# Side-chain swaps in a minibinder for a Thalassobaculum response regulatory domain

The starting design was a three-helix minibinder of 64 residues, modelled against a response regulatory domain-containing protein from Thalassobaculum.

Target sequence: MGPRTALVADDCALTREVHADLLRSIGLAVTAVGSGNAAAEAVRRAIAAHRRVYDLTLLDFDMADGDGLSSARQIRSAQAGLWAAPLLCVTGHRLDRVEPACFAAGFDAVLSKPFRLETVARWLRNPAVG

Starting binder sequence: DPAFEALKEMLKLNIVMFEEGPTPESEARYDELAEIFQANPIPESEEKFDEIQAYAERVRRKYQ

A model of the two together, with the target as the first chain:
């Protein structure tokens, strides 16, 4: 299996690093950013430069410069007509409180923070078929 | 800082449970740490960031 890429966005540097290191431990090349707007820009840049999307994107729900919902909408818009790669929300909030807004914004799943590798790895082996 | 220490141990347990499989003991410990982590924000510092980076590197090396 060739190298896969992941994008991680969280405005807490410690949590962001833990999430990035977890994904690196299973062989992913990780881009880590501190805001939802930076995440959306990273996606647009990857498409423009390589005509490819990240194989996995994880966004924190609450971020000061572009929250998770806004970022997800921007990412789904940028990826329109391309592979709808897994987009996961990671949150410290109660899942049932945020799930409806997350799914409406285009997230495929909502996970507790910090995420479990087992849960996330399943998305890599079973990408959503369009 | 108990939330910071919880985050570090959750990083290790996360990798260990993925590579070796969870046990009832490791699942219970992970849930306990998650509760501690969620109870308080972690004040950031350069020292904590440097510490977590070094710790993550060491944990990753154990599994090649």
């Amino acid at each position: 299996m060739g190298p896969r890429t992941a994008l991680v966005a969280d405005d807490c540097a410690l949590t962001r690093e833990v999430h990035a290191d977890l994904l690196r431990s299973i062989g992913l090349a990780v881009t880590a950013v501190g805001s939802g707007n930076a995440a959306a820009e990273a996606v647009r840049r990857a498409i423009a430069a390589h005509r490819r999307v990240y194989d996995l994107t994880l966004l924190d729900f609450d971020m000061a410069d572009g929250d998770g919902l806004s970022s997800a909408r921007q990412i789904r818009s940028a990826q329109a007509g391309l592979w709808a790669a897994p987009l996961l929300c990671v949150t410290g909030h109660r899942l049932d409180r945020v799930e409806p807004a997350c799914f409406a914004a285009g997230f495929d799943a909502v996970l507790s923070k910090p995420f479990r590798l087992e849960t996330v790895a399943r998305w890599l082996r079973n990408p959503a078929v369009g | 800082d108990p939330a910071f220490e919880a985050l570090k141990e959750m990083l290790k347990l996360n990798i260990v449970m993925f590579e070796e499989g969870p046990t009832p003991e490791s699942e219970a410990r992970y849930d306990e740490l998650a509760e501690i982590f969620q109870a308080n924000p972690i004040p950031e510092s350069e020292e904590k960031f440097d510490e977590i980076q070094a710790y993550a590197e060491r944990v990753r090396r154990k599994y090649q």

The binder's first helix laid Phe4, Leu7, Leu11 and Ile15 along a nonpolar strip formed by target Leu14, Val18 and Leu22. Its second helix faced the target loop running from Lys113 to Arg116. The following binder loop and third helix covered target Ala13 and Leu14 and continued past Glu17 and Asp21.

All structures and binding outcomes here were predicted from models of the complex, and none was measured. Each candidate was made from, and compared with, the best design up to that point, called the template. Swaps always refer to binder residues.

## Candidate 1: p.Glu27Asp

For p.Glu27Asp, the prediction was essentially no effect on binding. Glu27, in the binder's second helix, formed a salt bridge with target Arg116, and aspartate kept it despite being one methylene shorter. Either acid could apparently reach the flexible arginine. Small gains elsewhere, including contact between binder Leu11 and target Leu22, brought no clear advantage, and the template stayed.

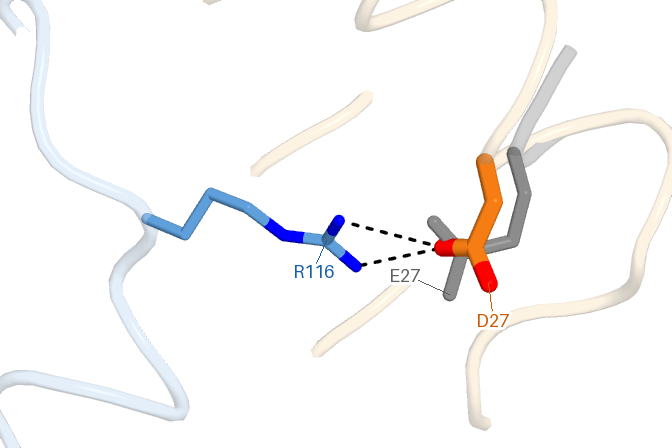
The p.Glu27Asp swap beside target Arg116, with the old side chain in gray, the new one in orange and the target in blue. In every panel, a dashed line is a polar contact in that particular model; the text follows the consensus of the predictions, so the two can differ.

## Candidate 2: p.Asn14Ala and p.Tyr30Phe

The pair p.Asn14Ala and p.Tyr30Phe was evaluated for binding, and the computed call was strongly unfavorable. Binder Asn14, in the first helix, had hydrogen-bonded to the backbone of target Phe115 and Leu117, whereas alanine only touched target Leu22. In the second helix, Phe30 still lay against target Arg116 but lacked the hydroxyl that had bonded to the backbone of Pro114.

Backbone groups covered by a binder lose access to water, so removing their polar partners was a plausible cause. The cost could not be divided between the swaps, and neither was kept.

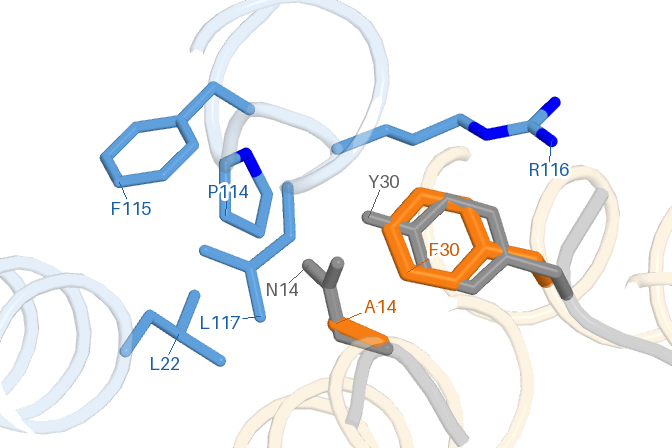
The p.Asn14Ala and p.Tyr30Phe swaps with target Leu22 and the Pro114 to Leu117 segment.

## Candidate 3: p.Asn14Ala, p.Phe18Asp and p.Tyr30Phe

Frankly, the mutant carrying p.Asn14Ala, p.Phe18Asp and p.Tyr30Phe looked like a long step backward in the model. Binder Phe18, late in the first helix, had nestled among target Ile26, Leu117, Glu118 and Ala121, a largely nonpolar site ill suited to a small acid. The binder now sat differently, with Asp18 salt-bridged to target Arg116 and neither Ala14 nor Phe30 in steady contact. Since the other two swaps had already fared badly together, the aspartate's share was unknown. The candidate was dropped.

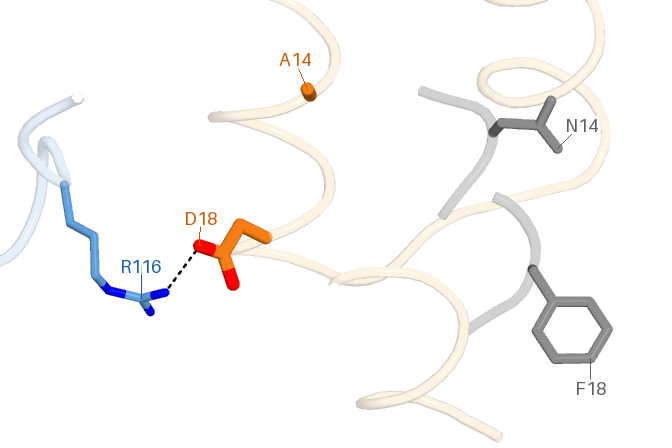
The p.Phe18Asp and p.Asn14Ala swaps near target Arg116, with the old binder laid onto the new pose.

## Candidate 4: p.Asn14Asp

With p.Asn14Asp, the binder was predicted to hold the target more firmly. Aspartate is nearly the same shape as asparagine but carries a negative charge. It retained the contact with target Leu22 and the hydrogen bond to the Leu117 backbone, while adding a salt bridge to Arg116 and packing against Leu117.

The bond to the target's Phe115 backbone disappeared, as did the one from binder Tyr30 to target Pro114, and binder Glu27 came near the like-charged target Glu118. The new charge pair probably outweighed these costs. This candidate became the template.

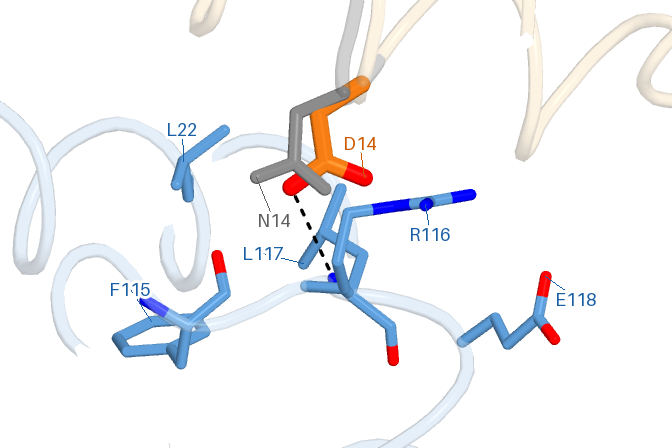
The p.Asn14Asp swap among target Leu22, Phe115, Arg116, Leu117 and Glu118.

## Candidate 5: p.Phe49Tyr and p.Arg60Leu

The variant with p.Phe49Tyr and p.Arg60Leu was predicted to bind far worse. Both positions lay in the third helix. Tyr49 preserved the ring's packing on target Ala13 and Glu17 and added a hydrogen bond to Glu17. Binder Arg60 had paired with target Asp21 and rested on Arg24 and Ser25, but the shorter, uncharged leucine reached only Ser25. That lost coverage may have contributed, although the swaps were not separated here. The template was unchanged.

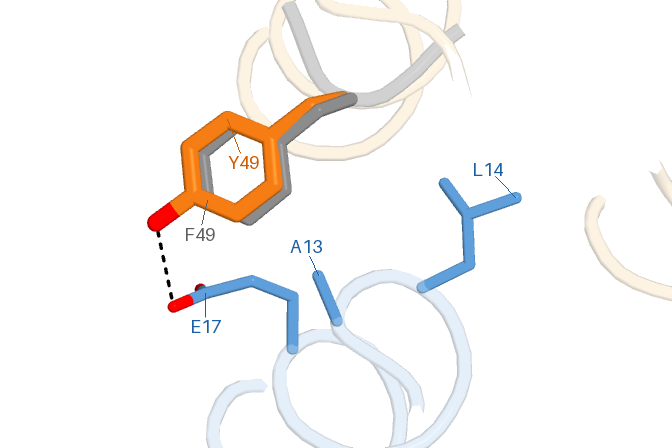
The p.Phe49Tyr swap beside target Ala13, Leu14 and Glu17.

## Candidate 6: p.Gln53Lys

The p.Gln53Lys swap was likely a wash for predicted binding. Gln53, in the binder's third helix, had both touched and hydrogen-bonded to target Glu17. Lysine kept only the packing and formed no salt bridge, despite its complementary charge. An exposed hydrogen bond competes with water, which may explain why this one was dispensable. The template kept glutamine.

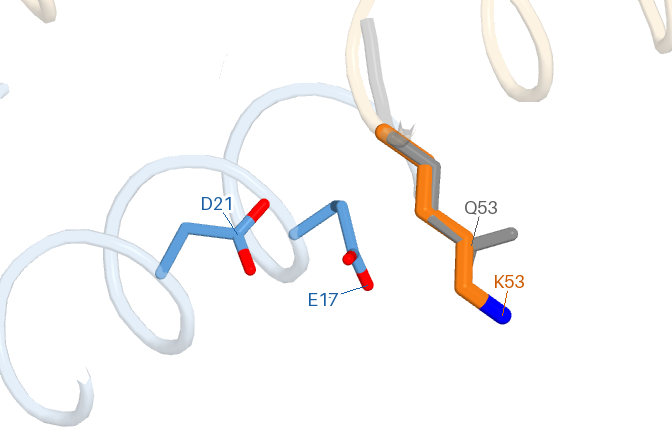
The p.Gln53Lys swap near target Glu17 and Asp21.

## Candidate 7: p.Gln38His and p.Ile42Leu

For p.Gln38His with p.Ile42Leu, the predicted effect on binding was favorable. Gln38, near the end of the binder's second helix, had only grazed target Lys113, whereas histidine hydrogen-bonded to that residue's backbone. In the following loop, Leu42 packed against target Leu14 as isoleucine had done. The new bond was the more visible explanation, but the differently branched leucine might also have fitted better. Both swaps entered the template, joining Asp14.

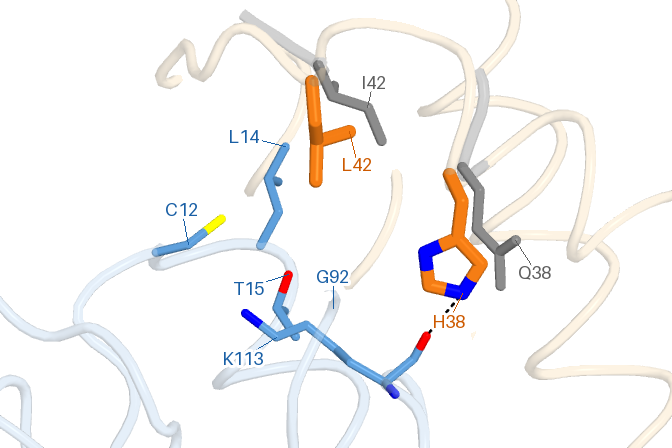
The p.Ile42Leu and p.Gln38His swaps with target Cys12, Leu14, Thr15, Gly92 and Lys113.

## Candidate 8: p.Phe49Tyr and p.Gln53Lys

When p.Phe49Tyr and p.Gln53Lys were evaluated together, the computed call was neutral. These binder positions, a helical turn apart, both faced target Glu17. Tyr49 gained a hydrogen bond to it as Lys53 gave one up, and both kept their packing. The glutamate had in effect changed partners, which was consistent with little net change. Neither swap was adopted.

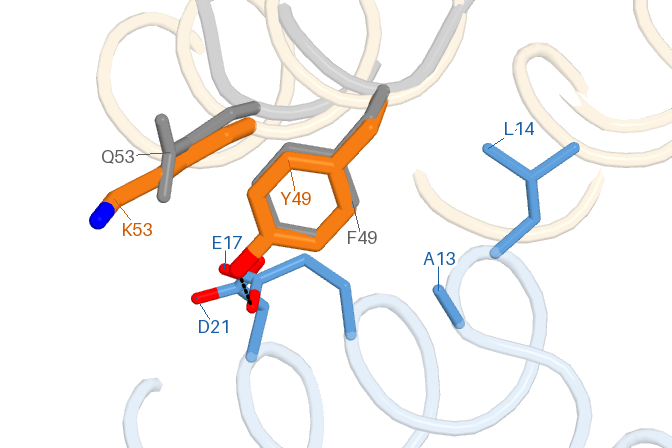
The p.Phe49Tyr and p.Gln53Lys swaps facing target Ala13, Leu14, Glu17 and Asp21.

## Candidate 9: p.Phe18Asp and p.Lys48His

The mutant with p.Phe18Asp and p.Lys48His looked, in all honesty, like a major step backward in predicted binding. The model gave no reliable placement for the binder, so new contacts could not be read. Binder Lys48, in the third helix, had leaned on target Leu14, while Phe18 had covered the patch around target Ile26 and Leu117. Replacing that ring with a charge close to target Glu118 was the likelier problem, though this was not tested alone. The template stood.

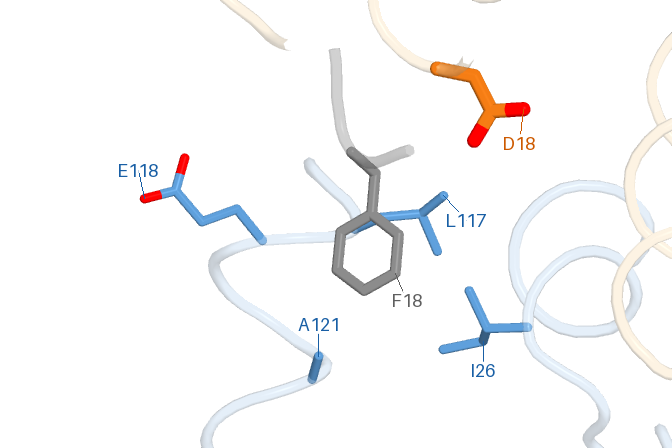
The p.Phe18Asp swap beside target Ile26, Leu117, Glu118 and Ala121, with the variant laid onto the earlier design's pose.

## Candidate 10: p.His38Gln, p.Phe49Tyr and p.Arg58Glu

With p.His38Gln, p.Phe49Tyr and p.Arg58Glu, the modelled binder held the target much less firmly. Restoring glutamine at position 38 removed the bond to the target's Lys113 backbone. Tyr49 stayed against target Ala13 and Glu17 without a hydrogen bond. Position 58, in the third helix, had no lasting target contact with either charge.

Elsewhere, binder Leu7 left target Leu14, and binder Glu44 lost both its contact with target Cys12 and its bond to the Ala13 backbone. This end of the interface seemed to have loosened, but no single swap could be blamed. All three were discarded.

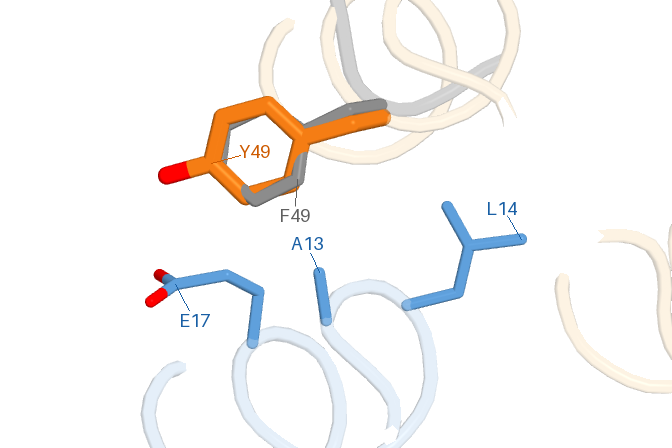
The p.Phe49Tyr swap with target Ala13, Leu14 and Glu17.

## Candidate 11: p.Leu7Met, p.Asp14Gln and p.Glu27Gln

The variant combining p.Leu7Met, p.Asp14Gln and p.Glu27Gln was expected to bind much worse. Met7, in the first helix, still met target Leu14 and Val18 but no longer Pro114. Gln14 bonded to the backbone of target Phe115 and Leu117, and binder Tyr30 recovered its bond to target Pro114. Neither glutamine could form a salt bridge with target Arg116, however, and Gln27 scarcely reached it. The result suggested that neutral hydrogen bonds were a poor substitute for acids around this arginine, although Met7 may have contributed. The template was retained.

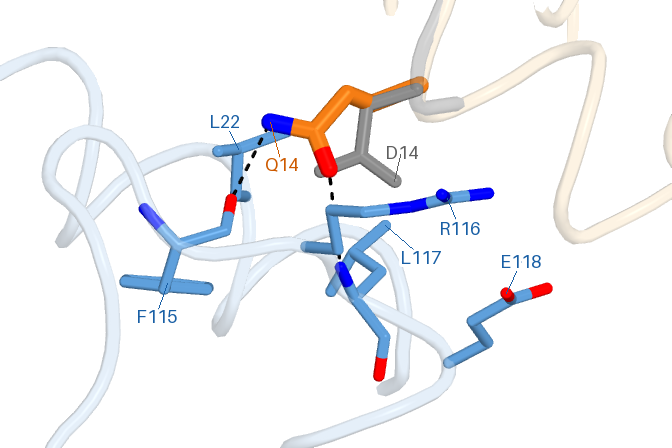
The p.Asp14Gln swap among target Leu22 and residues Phe115 to Glu118.

## Candidate 12: p.Phe4Leu, p.Asp14Glu and p.Phe37Ala

Together, p.Phe4Leu, p.Asp14Glu and p.Phe37Ala were likely a severe setback for predicted binding. No trustworthy bound arrangement emerged. In the template, Phe4 of the first helix had covered target Leu14, and Phe37 of the second had covered target Pro114, so both replacements reduced nonpolar surface. Glu14 preserved the charge but may have been too long to engage target Arg116 and the Leu117 backbone together. These possibilities could not be distinguished, and the candidate was set aside.

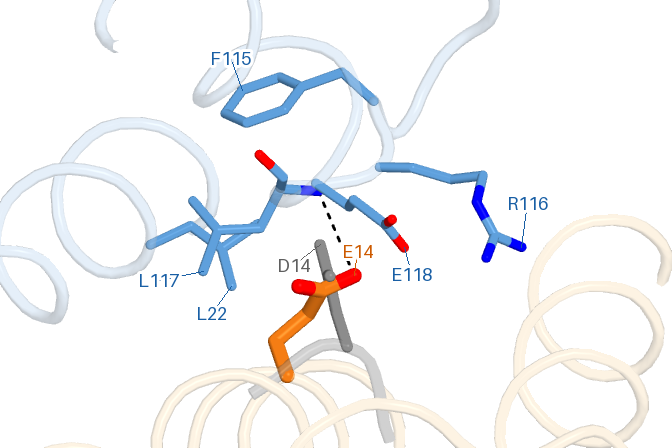
The p.Asp14Glu swap with target Leu22, Phe115, Arg116, Leu117 and Glu118.

## Candidate 13: p.Leu42Phe and p.Arg60His

For p.Leu42Phe with p.Arg60His, the predicted effect was strongly unfavorable. The larger Phe42 reached target Cys12 as well as Leu14, but its loop neighbor Glu44 lost contact with target Leu14, possibly through crowding. His60 touched only target Ser25, giving up the arginine's salt bridge to Asp21. Either change could have been responsible, and neither was carried forward.

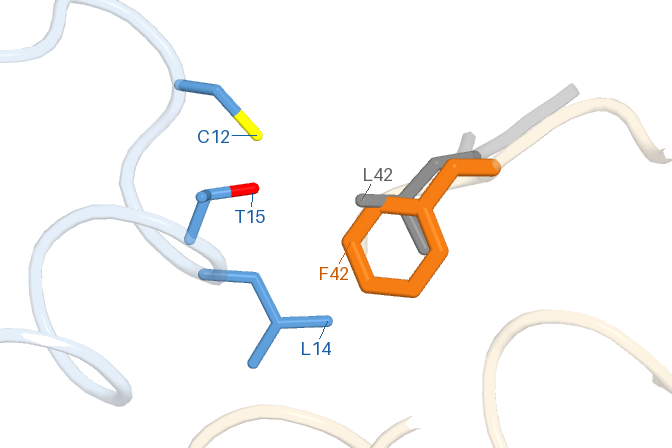
The p.Leu42Phe swap beside target Cys12, Leu14 and Thr15.

## Candidate 14: p.Phe49Tyr

The p.Phe49Tyr swap was evaluated alone, and the computed call was unfavorable. Tyrosine maintained the packing on target Ala13 and Glu17, added contact with Leu14 and hydrogen-bonded to Glu17. These gains did not explain the decline. The cost of stripping water from the hydroxyl was one possibility, but the same tyrosine had been tolerated beside binder Lys53, so any penalty depended on its surroundings. Phe49 remained in the template.

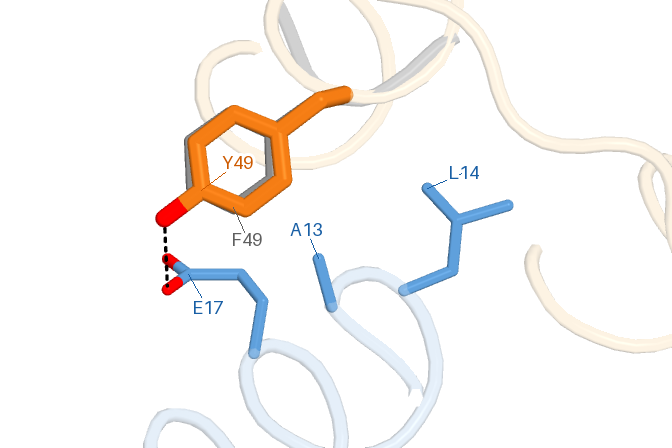
The lone p.Phe49Tyr swap against target Ala13, Leu14 and Glu17.

## Candidate 15: p.Arg60Met

Candidly, the p.Arg60Met mutant looked like a large step backward in the model. Methionine was long enough to lie against target Asp21 and Ser25 but could not reproduce the salt bridge to Asp21. Farther away, binder Glu44 lost its packing on target Ala13 and Leu14 and its bond to the Ala13 backbone. The decline may therefore have involved the seating of the loop as well as the missing charge. The template kept arginine.

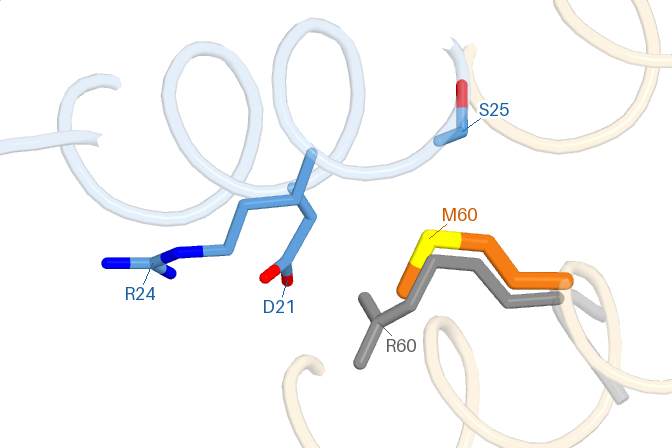
The p.Arg60Met swap near target Asp21, Arg24 and Ser25.

## Candidate 16: p.Pro43Glu, p.Gln53Lys and p.Arg60Met

With p.Pro43Glu, p.Gln53Lys and p.Arg60Met, the binder was predicted to hold the target more firmly. Glu43, in the loop, only brushed target Leu14, as proline had. Lys53 gave up the hydrogen bond to target Glu17 and lay at the fringe of Glu17 and Asp21. Met60 spread across target Asp21, Arg24 and Ser25, and binder Glu44 kept its bond to the target's Ala13 backbone.

Since methionine alone had fared so badly, one or both companion swaps evidently changed its context. Lys53 may have supplied positive charge near the target's acids, or removing the rigid proline may have let the loop settle. The direct contacts did not decide the matter. All three swaps were kept.

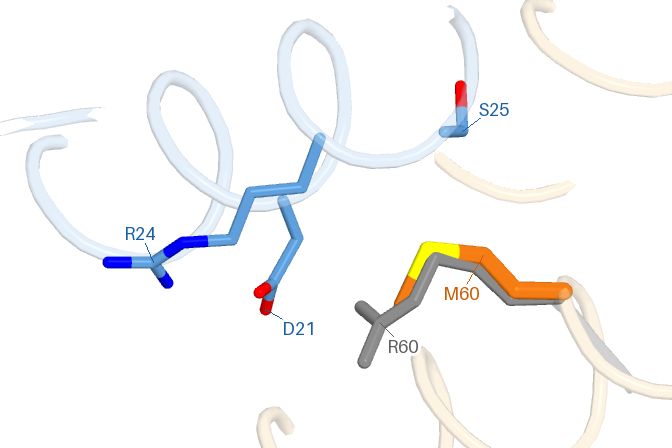
The p.Arg60Met swap in this three-swap candidate, with target Asp21, Arg24 and Ser25.

## What the target wanted from a binder

Candidate 16 was the best design overall, with a confidently modelled interface and far better predicted binding than the start. It carried p.Asn14Asp, p.Gln38His, p.Ile42Leu, p.Pro43Glu, p.Gln53Lys and p.Arg60Met.

Final binder sequence: DPAFEALKEMLKLDIVMFEEGPTPESEARYDELAEIFHANPLEESEEKFDEIKAYAERVMRKYQ

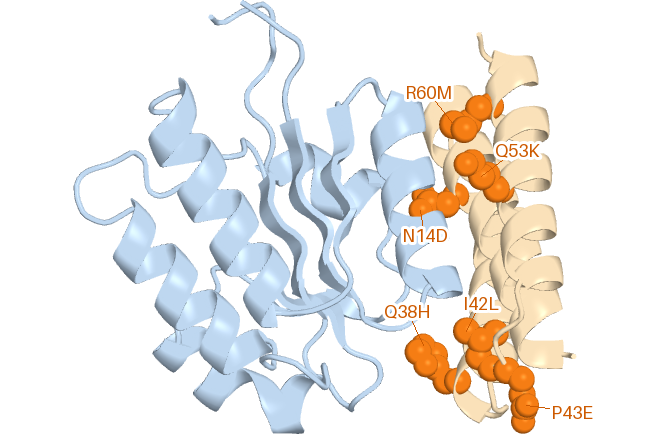
The whole final complex, with the target in pale blue, the binder in pale orange and the side chains that differ from the start as orange spheres.

The predictions favored acids around target Arg116. Aspartate at binder position 14, which also bonded to the Leu117 backbone, was the only swap to help on its own. At position 27, glutamate and aspartate had served equally well when compared. Histidine at 38, adopted together with leucine at 42, supplied a partner for the target's Lys113 backbone, and binder Glu44 did the same for target Ala13.

The favored designs also kept broad nonpolar coverage. Binder Phe4, Leu7, Leu11, Ile15, Leu42 and Ile52 covered the target's Leu14, Val18 and Leu22 strip, while Met10 and Phe37 covered Pro114 and Phe18 occupied the patch by Ile26 and Leu117. Several of these positions were never varied, so their support came from the modelled structure alone. Phenylalanine was preferred at binder position 49. Position 60 favored arginine opposite target Asp21, with methionine succeeding only alongside Glu43 and Lys53.

The predictions argued against combinations that put an acid at binder position 18, removed the polar groups at 14 and 30, neutralized the acids facing target Arg116, or shrank the aromatic side chains while lengthening residue 14. They also discouraged removing Arg60 without other changes, or adding a hydroxyl at position 49 simply to gain a hydrogen bond.